The target is a putative exodeoxyribonuclease 8 PDDEXK-like domain-containing protein from Hymenobacteraceae, and the sequence used here may represent a single domain of it. The site combines a helical patch rich in arginine with neighbouring loops and β-strands. The binder is a 64-residue minibinder.

Target sequence: MFTNLTTHPQLTQAQHRALPHVSNTDLSTLKAELLGQPRRANPQAFVFGTAFHEAVLEPARYSPPPTLAPAQRRLLDTLAAAVRRHRYCRDLLYRGTPELTHTATHEATGLTVKIRPDLLLTTPRLGRRVLVDFKTTSCPDYTHFLATVEQYDYDRQAAFYADVLQAERFLIIGVQKKAPNEIWLVELSADADTMAQGRKKYQRLLRAYAQQPCSPTAALPLAA

Starting binder sequence: DDDDDDYLRLYKDKNGYFYLKDSDGNIAYFSPDNLDLAVELFGEDYKDEWEDFKKGKIKSFKIR

All structures and outcomes described here are computational predictions, and nothing has been measured in a binding experiment.

In the starting model, the binder's third strand pairs with the target backbone at I183 and L185. Its first two strands lie against target R87 and Y88, and its helix reaches target T123, V130 and E187. Throughout, residues numbered up to 64 are the binder's, and higher numbers are the target's. Each step edits the best design so far, called the parent sequence, and is judged against it.

## Step 1: N34S

Binder N34, in the loop before the helix, rests against target E187 and hydrogen-bonds to its backbone. N34S is predicted to be tolerated, with essentially no change in binding. The shorter serine still touches E187 but lacks the hydrogen bond, which suggests that this bond contributes little here. The starting design remains the parent sequence.

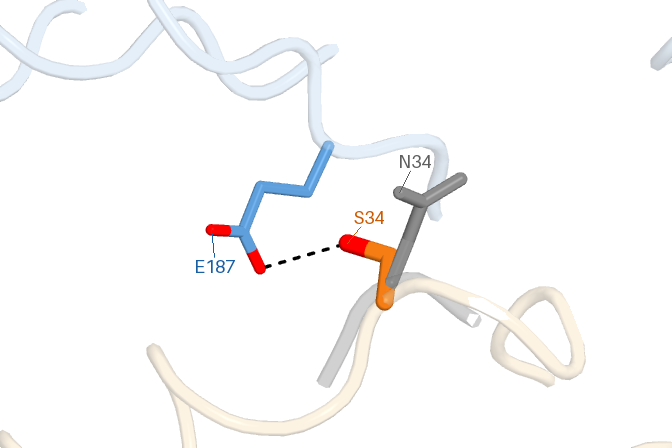
N34S beside target E187, with the old side chain in gray, the new one in orange and the target in blue. The close-ups each come from a single predicted structure, whose polar contacts are dashed; the description keeps to bonds found in a majority of the models.

## Step 2: D36S

D36, early in the binder's helix, only brushes target R169. With D36S, the modelled interaction gets stronger. Serine hydrogen-bonds to R169 and E187, and its backbone also bonds to E187. Elsewhere, binder E44 gains a salt bridge to target R125. A small, neutral hydroxyl probably suits this spot because it can engage both a basic and an acidic neighbour, whereas aspartate would repel E187. D36S is carried forward.

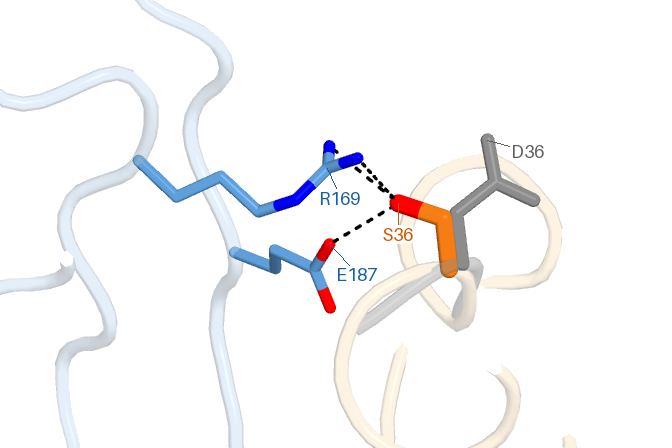
D36S with target R169 and E187.

## Step 3: L37T

The next helix residue, L37, sits against target V130, R169 and L171, with its backbone hydrogen-bonded to E187. L37T leaves predicted binding about where it was. Threonine keeps the V130 contact and backbone bond, gives up L171, and adds hydrogen bonds to R169 and E187. Meanwhile, binder S36 loses its bond to R169 and its backbone bond to E187. The gains and losses plausibly cancel, and the parent sequence keeps L37.

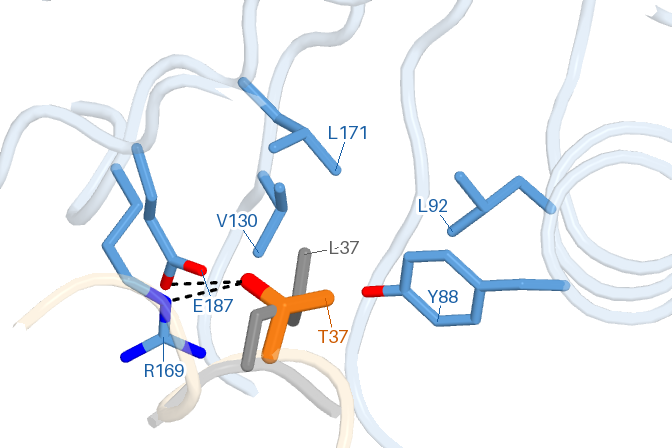
L37T among target residues including V130, R169, L171 and E187.

## Step 4: A28K

A28, on the binder's third strand, nestles among target H86, I183 and L185 and makes a backbone hydrogen bond to H86. A28K is predicted to be severely damaging. The variant cannot be placed reliably on the target, so there are no new contacts to interpret. A long, charged side chain is probably hard to accommodate in the space that holds alanine's methyl group. The edit is dropped.

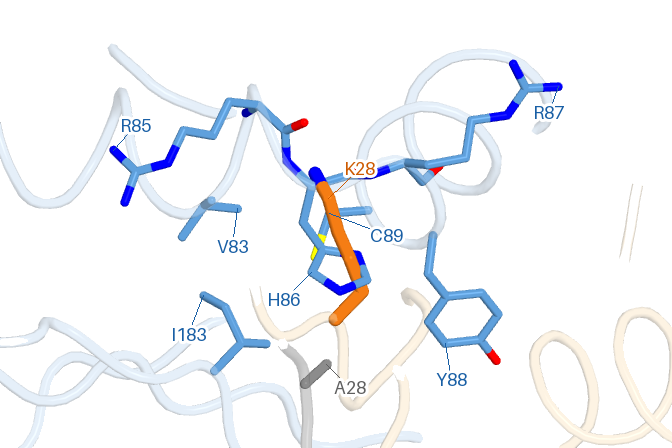
A28K laid onto the parent's pose, with target residues including H86, Y88 and I183.

## Step 5: A38F

A38, in the binder's helix, lies against target Y88. A38F is predicted to boost binding. The new ring only grazes Y88, so its direct contacts do not explain the gain. Elsewhere, binder I27 gains a backbone hydrogen bond to target I183 and binder D45 a salt bridge to R125, while binder D6 loses hold of R87. Phenylalanine may act indirectly, by adjusting how the helix sits against the binder's own sheet. The parent sequence now carries D36S+A38F.

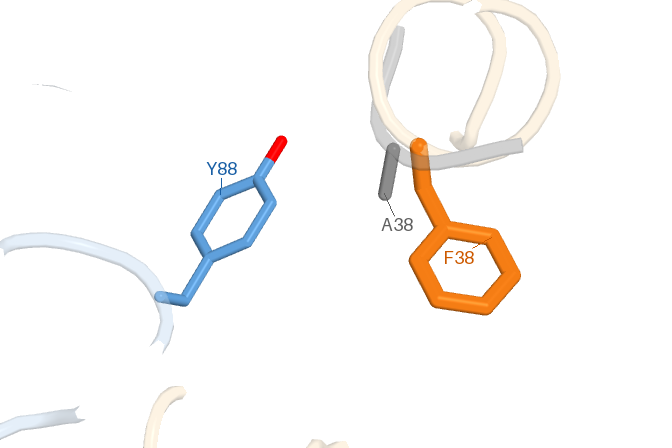
A38F next to target Y88.

## Step 6: N34S

In this parent sequence, binder N34 still touches target E187 and bonds to its backbone. When N34S is made here, the modelled interaction gets much stronger. Serine hydrogen-bonds to the backbone of both L185 and E187 and lies against V186 and E187.

The same edit was neutral in step 1, so its value depends on its surroundings. D36S, A38F or both may have positioned the loop so that a short hydroxyl side chain can reach the target strand. N34S joins them in the parent sequence.

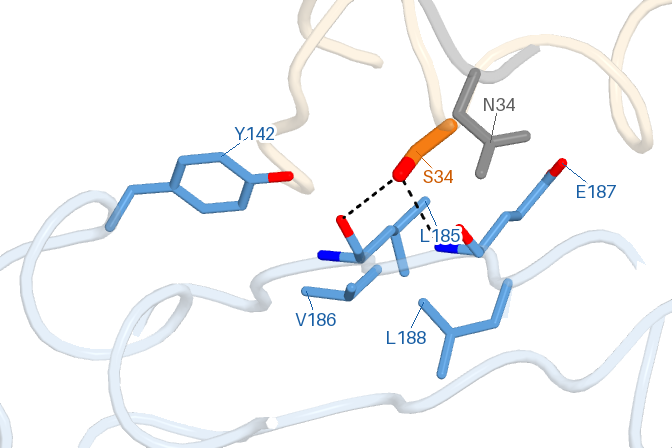
N34S with target residues including L185, V186 and E187.

## Step 7: L20F

L20, on the binder's second strand, leans on target Y88 and hydrogen-bonds through its backbone to H86. L20F is predicted to diminish binding sharply. Phenylalanine still touches Y88, but the backbone bond disappears, as does the contact between binder A28 and target L185. The ring probably fits less well than leucine and shifts the binder's sheet. L20 stays.

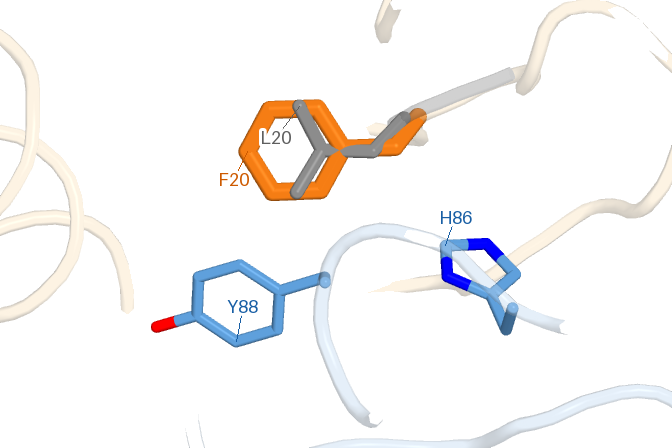
L20F with target H86 and Y88.

## Step 8: A28M

Binder A28 again has target H86, I183 and L185 around it. With A28M, the modelled interaction becomes far weaker. Methionine keeps those contacts and reaches Y88 too, but binder L8 loses Y88 and binder S34 loses its bond to L185. Since both a charged and a nonpolar long side chain fare badly here, size is the likely problem. Alanine is retained.

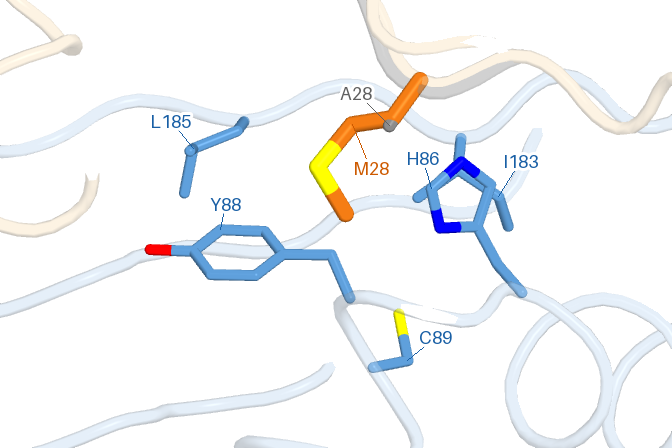
A28M among target residues including H86, Y88, I183 and L185.

## Step 9: L37Y

Binder L37 now touches target V130 and keeps its backbone bond to E187. The prediction for L37Y is a large loss of binding, and the model finds no dependable placement for the variant. Because the smaller threonine was tolerated in an earlier parent sequence, the likely obstacle is the bulk of the ring rather than its hydroxyl. The parent sequence is unchanged.

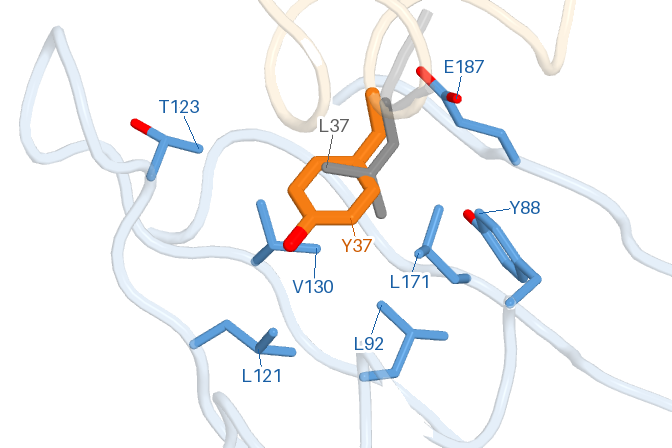
L37Y with target residues including T123, V130, L171 and E187.

## Step 10: D33H

D33, in the binder loop beside S34, makes only glancing contact with target E187. D33H is predicted to be highly damaging. Histidine skims E187 and A190, which explains little. However, binder S34 loses its bond to L185 and its contact with V186, so aspartate may help hold the loop in shape. D33 is kept.

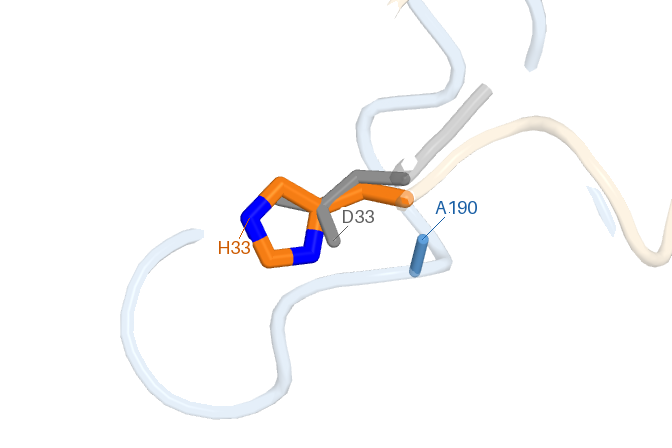
D33H near target A190.

## Step 11: L20I

Binder L20 contacts target Y88 and makes a backbone bond to H86. Exchanging it for its isomer, L20I, greatly weakens the modelled interaction. Isoleucine touches H86 and Y88 but, like phenylalanine, loses the backbone bond. Binder L8 also loses Y88, and S34 its bond to L185. Hydrophobicity alone seems insufficient, and the position probably needs leucine's particular shape. The edit is set aside.

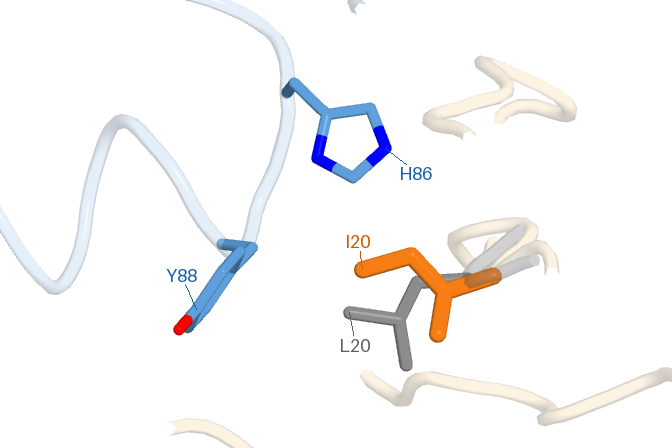
L20I with target H86 and Y88.

## Step 12: I27Y

I27, on the binder's third strand, touches target E182 and pairs backbone to backbone with I183. I27Y is predicted to diminish binding, though less drastically than the edits at position 20. Tyrosine keeps the E182 contact and adds a hydrogen bond to it, but the pairing with I183 is lost. β-branched isoleucine favors strand geometry, which may matter more than an added side-chain bond. I27 remains.

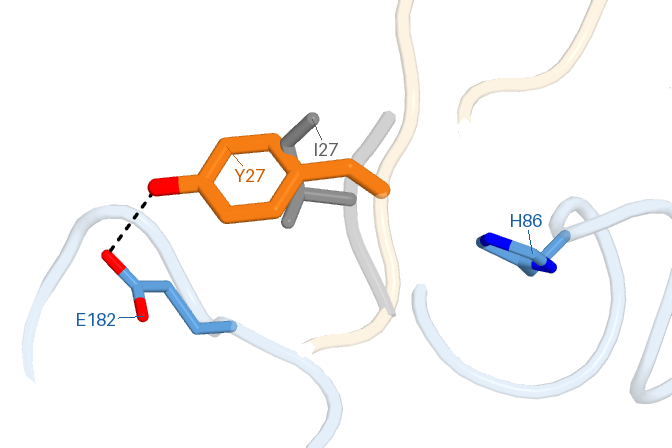
I27Y with target H86 and E182.

## Step 13: L8H

L8, on the binder's first strand, lies across target R87 and Y88. Predicted binding falls steeply with L8H. Histidine touches H86 and R87 and bonds to the R87 backbone, but it leaves Y88. Binder L20 also loses Y88, and both L20 and N26 lose their backbone bonds to H86. The polar ring apparently cannot replace leucine in the nonpolar cluster around Y88. The parent sequence keeps L8.

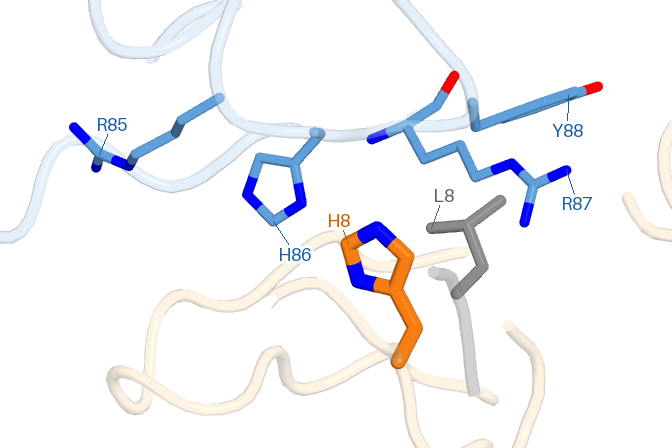
L8H with target R85, H86, R87 and Y88.

## Step 14: E44Y

Binder E44, late in the helix, lies against target R125. E44Y is predicted to be very damaging. Tyrosine still touches R125, while binder S36 trades its backbone bond to E187 for a bond to R169. These small changes do not readily explain so large an effect. Losing a negative charge beside arginine may contribute, although the parent sequence shows no salt bridge there. Glutamate stays.

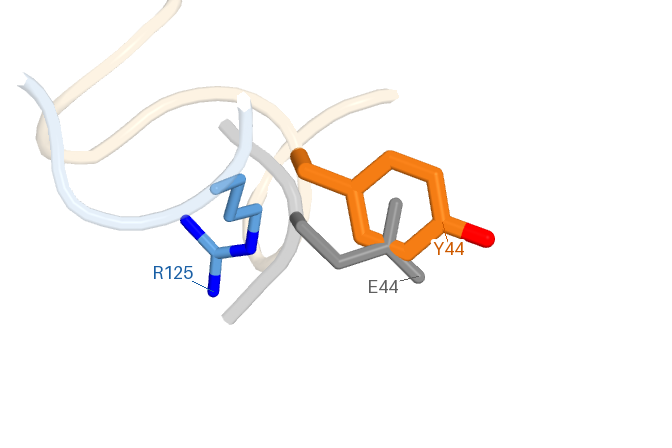
E44Y beside target R125.

## Step 15: L8G

L8G removes the binder side chain that spans target R87 and Y88. The modelled interaction gets much weaker. Glycine makes no lasting contact with the target, and binder L20 again loses both Y88 and its bond to H86. Binder D5 and Y7 pick up contacts with R87, apparently without compensating. Together with L8H, this suggests that L8 both covers Y88 and helps seat its neighbours. The edit is not kept.

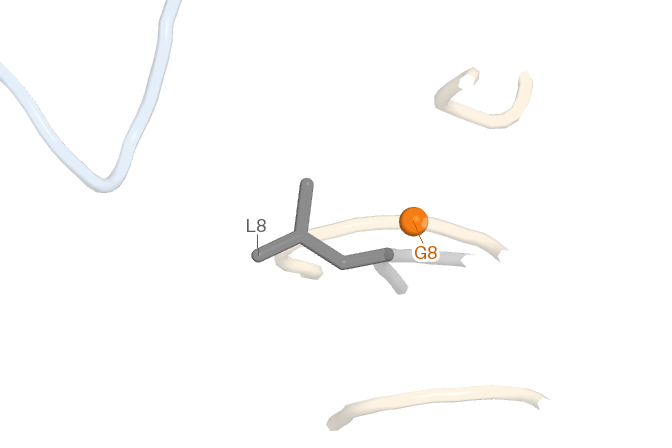
L8G, with the old binder laid onto the new pose and no target residue near enough to be drawn.

## The resulting design

The best design is N34S+D36S+A38F, reached in step 6. It is predicted to bind far more strongly than the starting design, and its interface is modelled with confidence.

Final binder sequence: DDDDDDYLRLYKDKNGYFYLKDSDGNIAYFSPDSLSLFVELFGEDYKDEWEDFKKGKIKSFKIR

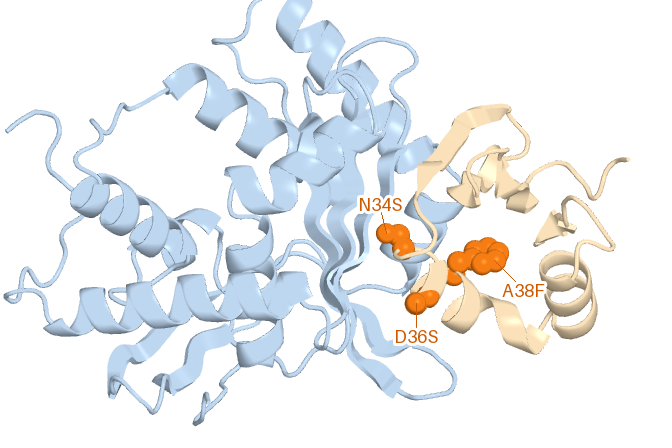
The final complex, with the target in pale blue, the binder in pale orange and the side chains that differ from the start as orange spheres.

The predictions favor a binder whose third strand pairs with target I183 and L185 through I27 and Y29, with a small alanine between them at position 28. They also favor leucines at binder positions 8 and 20, covering target Y88 while the binder backbone bonds to H86.

Near target L185, E187 and R169, small hydroxyl side chains do well at binder positions 34 and 36, though serine at 34 helps only in the D36S+A38F background. Position 37 accepts leucine or threonine against target V130. Phenylalanine at 38, aspartate at 33 and glutamate at 44 are all preferred to the alternatives tried, for reasons their own contacts leave unclear.

The predictions argue against long side chains at binder position 28, a bulky ring at 37, and polar or absent side chains at 8. Even similar nonpolar replacements fare poorly at 20. Above all, they disfavor adding a local contact at the cost of the backbone hydrogen bonds that align the binder with this target.